A nanobody against a ferritin/DPS domain protein

A glutamate on a helix of the target, a ferritin/DPS domain-containing protein from Bacteroidota, offered a binder both a charged tip for hydrogen bonding and a short hydrocarbon stem for packing. The first binding loop (CDR1) of the starting nanobody was gathered around it.

Target sequence: MKNVKSNEAVADLNAKEREIEQLQVLLANYQLYYQNLRNFHWNVGGSNFFQLHDKFEELYNDASDKVDEIAERILTLDGHPLGNFSDYVAISSIQEANSNCSGTEMVNQVIQSHNILIEKVKEVIVEANENGDEGTLDILPAYVSYFEKLNWMFKAYLR

Starting nanobody: QVQLVESGGGMVQPGGSLRLSCAASGFMFQLYDMSWVRRAPGKGPEWVSTINHNGSSTSYADSVKGRFTISRDNAKNTLYLQMNSLKPEDTALYYCARAVLSRSIPGFTHWGQGTQVTVSS

Folding the sequences together gives this model.
Amino acid sequence: MKNVKSNEAVADLNAKEREIEQLQVLLANYQLYYQNLRNFHWNVGGSNFFQLHDKFEELYNDASDKVDEIAERILTLDGHPLGNFSDYVAISSIQEANSNCSGTEMVNQVIQSHNILIEKVKEVIVEANENGDEGTLDILPAYVSYFEKLNWMFKAYLR
Amino acid sequence: QVQLVESGGGMVQPGGSLRLSCAASGFMFQLYDMSWVRRAPGKGPEWVSTINHNGSSTSYADSVKGRFTISRDNAKNTLYLQMNSLKPEDTALYYCARAVLSRSIPGFTHWGQGTQVTVSS
Repeated sequence: MKNVKSNEAVADLNAKEREIEQLQVLLANYQLYYQNLRNFHWNVGGSNFFQLHDKFEELYNDASDKVDEIAERILTLDGHPLGNFSDYVAISSIQEANSNCSGTEMVNQVIQSHNILIEKVKEVIVEANENGDEGTLDILPAYVSYFEKLNWMFKAYLR
Repeated sequence: QVQLVESGGGMVQPGGSLRLSCAASGFMFQLYDMSWVRRAPGKGPEWVSTINHNGSSTSYADSVKGRFTISRDNAKNTLYLQMNSLKPEDTALYYCARAVLSRSIPGFTHWGQGTQVTVSS
């Protein structure tokens, strides 16, 4: 039986693995968010079509960049990012969207997705702080402010 | 914290069967490849079988191929080892082990207490 290292070494490995675990959860949620935005972009209709069509595209392009950033952070930390859609669906709190709905309902779903993403980003930040991972801490807090600003804008849209 | 608790061991005659279970807690079980490792009396650890995080890929040591089946139920956070056609050389303490997530560090960071399997006439 291969013995694990000292209690301090095991605790360090546990903390690093918790961070990678939370980055995988964030990655899975981002992948669902990304695909839901593409679904909404393709299927939105109604009087606000042009503005929602363009806005959902802007958001999924940003999401695509951030999916890559999260996956490469996992690689940088010596993890192996999950690559299968089935894994993302199984892990994500964000669910596959039904686009048989109004643009208003799509926006409500996007707001809900942003709240979930904020939560998952903050969970990574907790683990990154415990590991002294300044590299992750330099990247992820900006995600929170980005989603908070977007939600203010979408709520203004819904008035 | 991370906990792995094996059960299902016991005494069995050659040719018999046993099903081992490993209850996992304290981590997101569905993200981790899992393995069974055994230690026979007076010997070092021997890898038995591995199953990947979603159960789509399994592998086995040559000594157990065709006789043992690893499986997992991610909804129940449980790993299993179905052992058929047991032989005296299968006598060992069986451990459930969680693979590291790091690509650069092979091996396992966590094991249970083990469950004893004894195959004798």

All structures and changes in binding described here came from computation, not experiment. Residues are numbered sequentially along each chain rather than by an antibody convention.

That glutamate, target E21, was met by binder M28, L31 and Y32. In CDR2, H53 hydrogen-bonded to target D87, while CDR3 reached target L13, N14, E17, I20 and the loop from D78 to H80. Framework residues lay against the target's N-terminus. Each variant was compared with the parent, meaning the best design up to that point.

1. M28K, in CDR1, gave a large predicted loss. The methionine had rested against target E21 and V25 and made a backbone hydrogen bond to E21; with lysine, the nanobody could not be placed reliably. Although lysine might seem a natural partner for glutamate, its charge probably suited the nonpolar surface around V25 poorly. The parent kept M28.

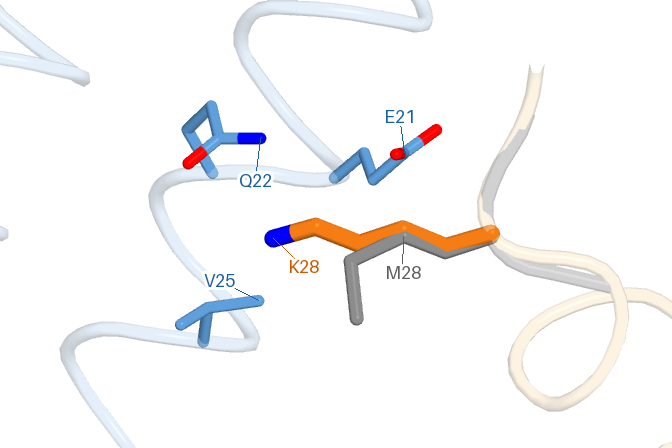
M28K overlaid on the parent's pose near target E21, Q22 and V25, with the old side chain gray, the new one orange and target residues blue. The close-ups each come from a single predicted structure, whose polar contacts are dashed; the text follows the consensus of the predictions, so the two can differ.

2. Y32K, also in CDR1, was expected to reduce affinity. The tyrosine had hydrogen-bonded to target E21, and the variant had no well-defined binding position. A flexible, charged chain may have been a poor substitute for a rigid ring, even beside an acidic residue. The mutation was dropped.

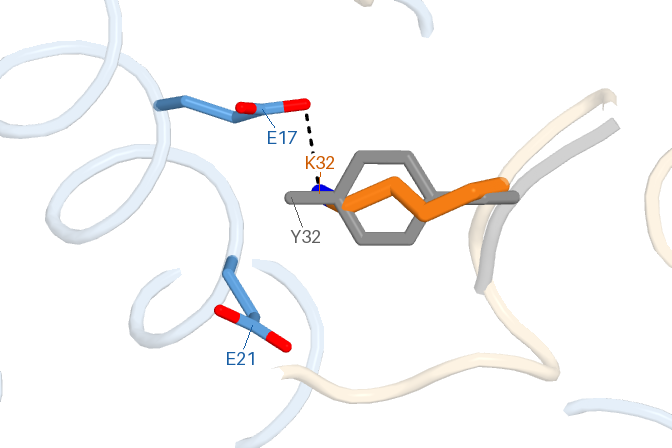
Binder mutation Y32K with target E17 and E21.

3. With Y32F, the modelled interface was about as good as the parent's. Removing the hydroxyl ended the hydrogen bond to target E21, but the ring packed against that residue instead, suggesting that the hydroxyl was dispensable. At target E17, binder R98 lost its salt bridge, while S102 gained a backbone hydrogen bond and T109 a packing contact. Tyrosine stayed in the parent.

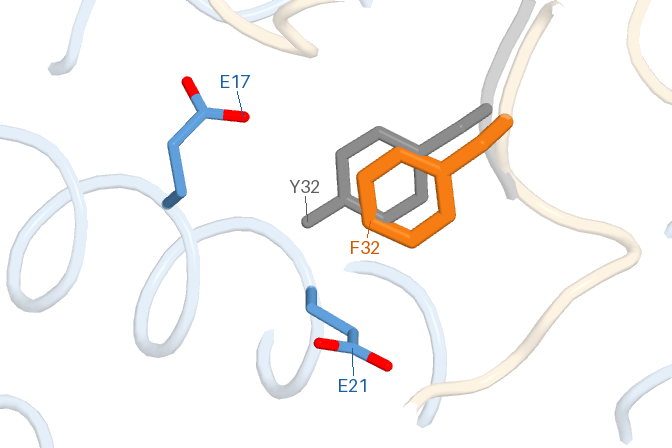
Binder mutation Y32F with target E17 and E21.

4. R98H, at the base of CDR3, was expected neither to help nor to hurt. Arginine had formed a salt bridge with target E17, whereas the shorter histidine made no lasting contact. Binder P45 also left target M1, but S102 gained a backbone hydrogen bond to E17 and I105 settled against target L13. These additions may have compensated, or the salt bridge may have contributed little. The parent was unchanged.

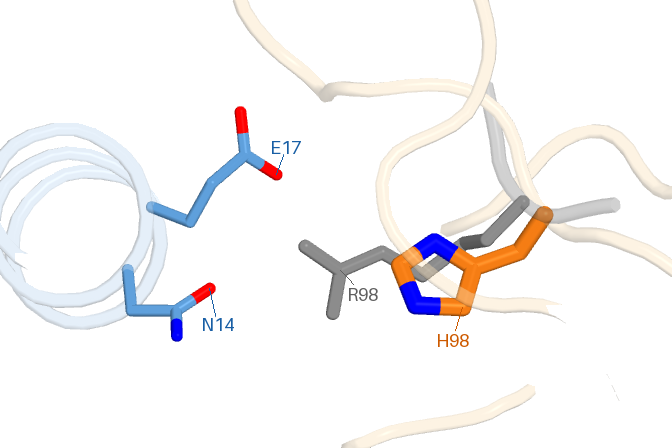
Binder mutation R98H near target N14 and E17.

5. The modelled interface deteriorated sharply with L31Y in CDR1. Leucine had fitted among target E21, Q24, L82 and I91, and no dependable arrangement of the complex emerged with tyrosine. The space was plausibly too confined for a long, flat ring with a polar tip. L31 was retained.

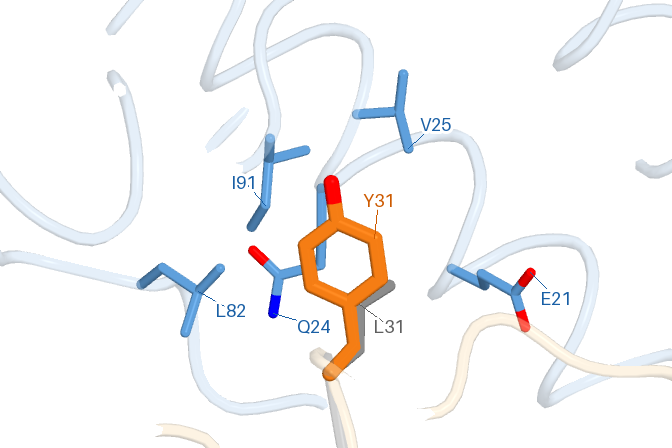
L31Y overlaid on the parent's pose, among target E21, Q24, V25, L82 and I91.

6. Q30P, in CDR1, left predicted affinity essentially unchanged. Glutamine had only grazed target I91, so there was presumably little to lose when proline made no persistent contact. Elsewhere, the M28 backbone bond to target E21, the R98 salt bridge to target E17 and the W111 contact with target M1 disappeared, while S102 gained a backbone bond to E17. The proline was not carried forward.

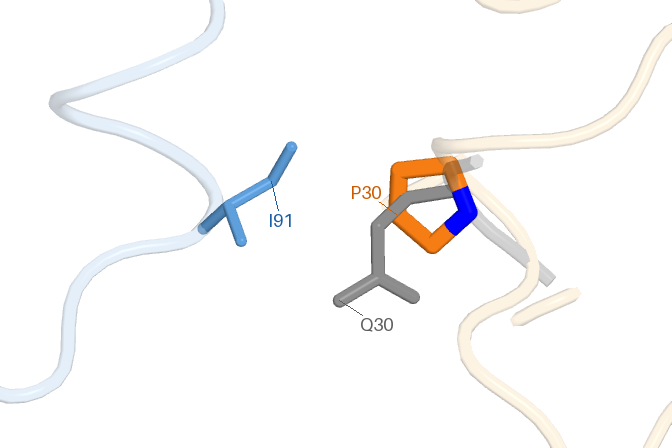
Binder mutation Q30P beside target I91.

7. M28L brought no clear predicted gain or loss. Leucine still lay against target E21, though it lacked methionine's contact with V25 and the backbone bond to E21. A nonpolar side chain of similar bulk was apparently sufficient here. Methionine remained in the parent.

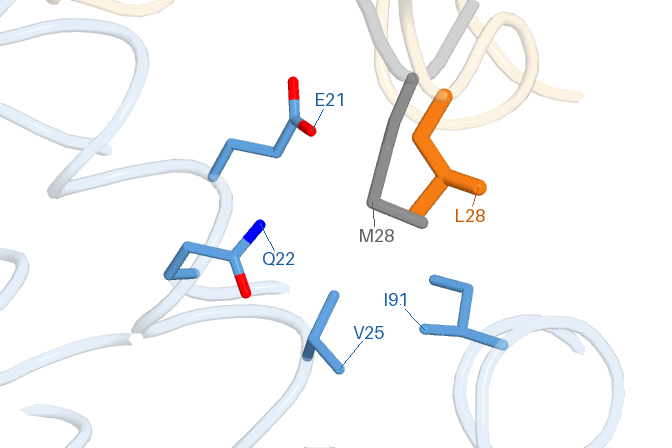
Binder mutation M28L with target E21, Q22, V25 and I91.

8. S102L, in CDR3, was expected to enhance affinity greatly. Serine had scarcely reached target E17 and D78, whereas leucine packed against L13, I20 and D78. Target L13 and I20 lay two turns apart on one face of a helix, and shielding this hydrophobic patch from water probably accounted for the gain. Binder S104 also acquired a backbone hydrogen bond to D78, while P45 parted from target M1. This variant became the parent.

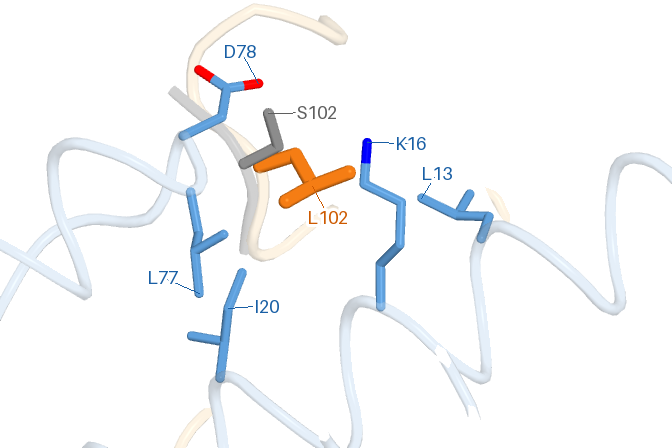
Binder mutation S102L among target L13, K16, I20, L77 and D78.

9. The modelled interface improved with Q30I in CDR1. Where glutamine had merely brushed target I91, isoleucine packed against it. Pairing these aliphatic side chains likely buried nonpolar surface that neither polar glutamine nor compact proline had covered well. Q30I joined S102L in the parent.

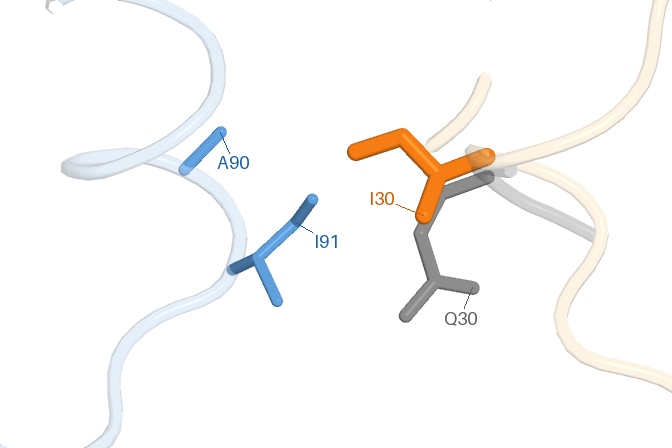
Binder mutation Q30I beside target A90 and I91.

10. R98N, L102H and F108Q, made together in CDR3, were expected to hurt severely. N98 lost the salt bridge to target E17, and H102 gave up the leucine's packing against target L13, K16, I20 and D78. Q108 made marginal contact with E17, where phenylalanine had had no stable partner. The nanobody shifted, bringing its N-terminus against target A11 and D12. Binder V100 left L13, and the backbone bonds from L101 to E17 and from R103 to D78 broke. Removal of the leucine was a plausible cause, given variant 8, but the effects of the three mutations could not be separated. None was kept.

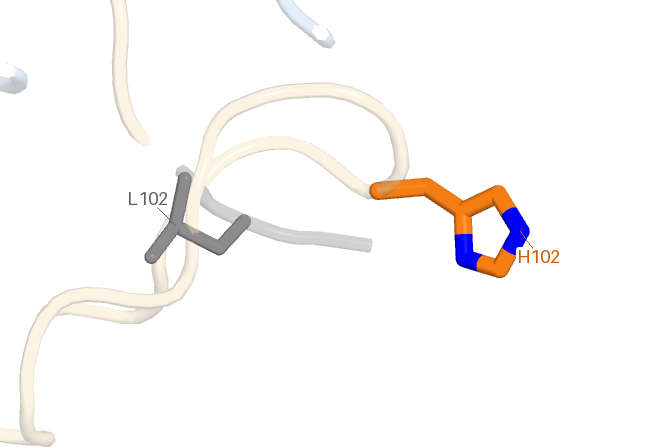
Binder mutation L102H, with the parent overlaid on the variant's pose.

11. A99G, V100S and F108L, also combined in CDR3, produced a predicted gain. Valine at position 100 had packed against target L13, and serine instead hydrogen-bonded to target E17, a hydroxyl being a good donor for a carboxylate. Position 99 remained at the very edge of contact with E17, and position 108 had no consistent target contact before or after. The new bond may have helped, but so might altered flexibility or packing within the loop, so the credit belonged to the set. All three entered the parent.

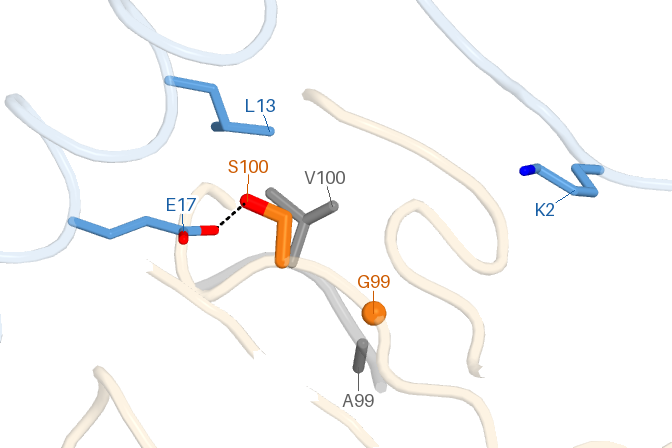
Binder mutations V100S and A99G with target K2, L13 and E17.

12. L31K was expected to reduce affinity steeply. In this parent, the CDR1 leucine lay against target E21 and Q24; with lysine, no trustworthy placement was obtained. The cost of partly burying a charge probably outweighed any attraction to E21, echoing the lysines at positions 28 and 32. The parent stood.

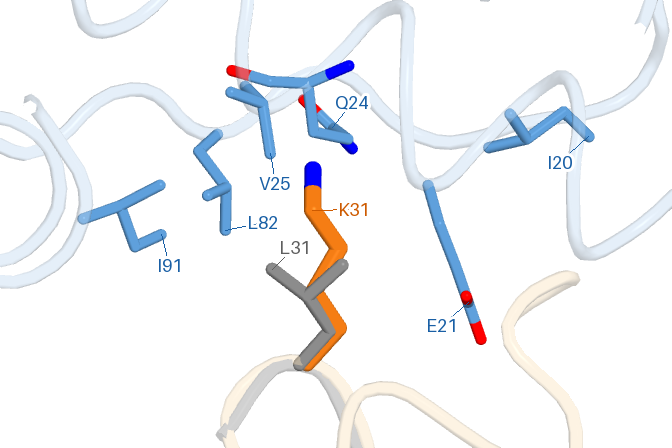
L31K overlaid on the parent's pose, near target I20, E21, Q24, V25, L82 and I91.

13. With M28V, the modelled interface deteriorated. Valine still touched target E21 but lost V25 and the backbone bond to E21, while binder L101 gained contact with E21. Leucine had given up the same interactions without penalty in an earlier parent, so the contacts alone did not explain the result. Valine's shorter, β-branched shape may have suited the loop less well. M28 was kept.

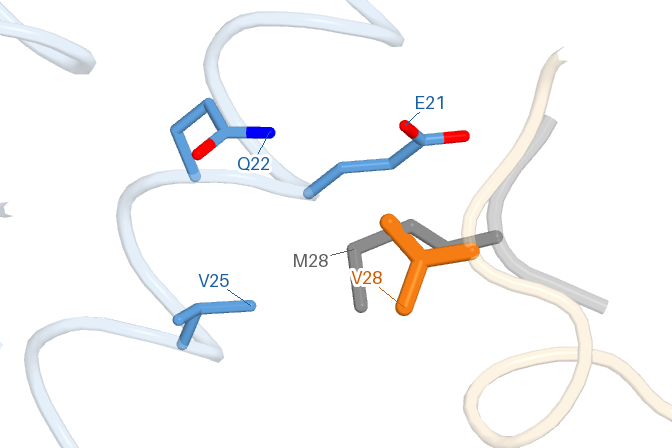
Binder mutation M28V with target E21, Q22 and V25.

14. F27T, in CDR1, made little difference to predicted binding. Phenylalanine had only skimmed target E21, whereas threonine hydrogen-bonded to it, and binder R103 added packing against target D78. The new bond perhaps did no more than replace bonds to water. The mutation was not adopted.

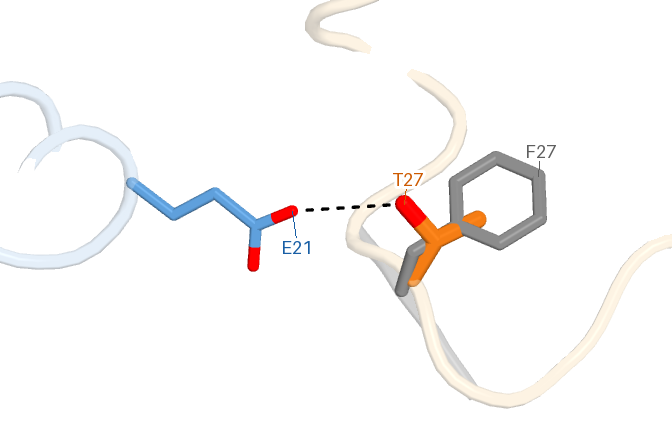
Binder mutation F27T beside target E21.

15. L31S led to a predicted loss. Serine did not maintain leucine's contacts with target E21 and Q24, although binder R103 gained packing against target D78. The penalty was milder than with tyrosine or lysine, possibly because a small residue left the space unfilled without introducing bulk or charge. Leucine stayed.

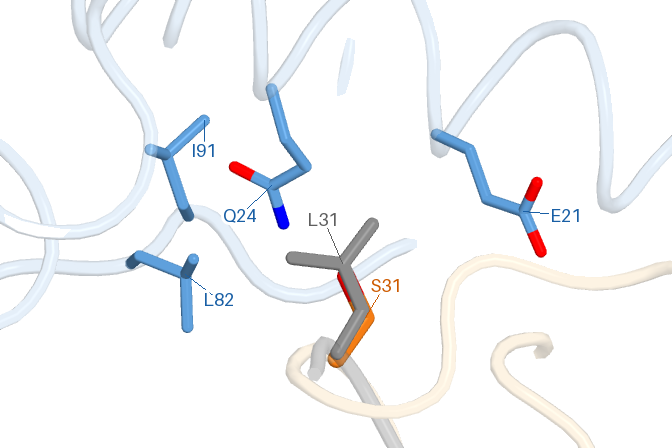
Binder mutation L31S with target E21, Q24, L82 and I91.

The best design overall was variant 11, carrying Q30I, A99G, V100S, S102L and F108L. Its interface was modelled with confidence, and it was predicted to bind far better than the starting nanobody.

Final nanobody: QVQLVESGGGMVQPGGSLRLSCAASGFMFILYDMSWVRRAPGKGPEWVSTINHNGSSTSYADSVKGRFTISRDNAKNTLYLQMNSLKPEDTALYYCARGSLLRSIPGLTHWGQGTQVTVSS

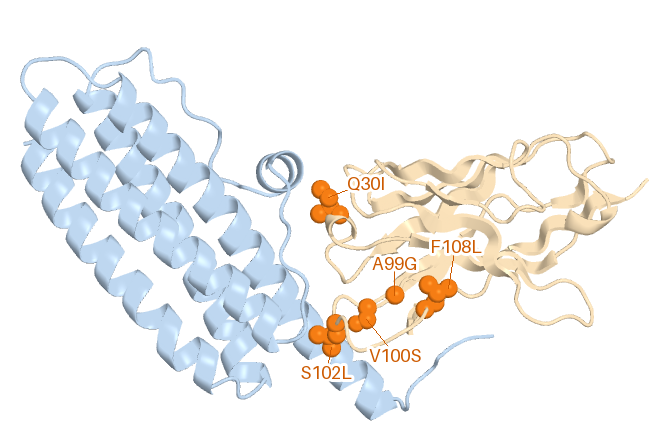
The final complex, with the target pale blue, the binder pale orange and side chains that differ from the start shown as orange spheres.

For this target, the predictions favored well-sized aliphatic side chains on the helical surfaces. The clearest preferences were for leucine at binder position 102, covering target L13 and I20, and leucine at 31, against target E21 and Q24. They also favored isoleucine at 30 against target I91, methionine or leucine at 28, and an aromatic ring at 32.

Around this packing, the favored design placed hydrogen bonds from binder S100 and the L101 backbone to target E17, from R103 and S104 to target D78, and from H53 and N54 to target D87, although none of these was tested in isolation. The Y32 hydroxyl and the R98 salt bridge each appeared dispensable in the starting design. The predictions argued against tyrosine or serine at 31, valine at 28, and the combined polar replacements at 98, 102 and 108. They also disfavored lysine at 28, 31 or 32, suggesting that target E21, despite its charge, was better served by close packing than by a positive partner at those positions.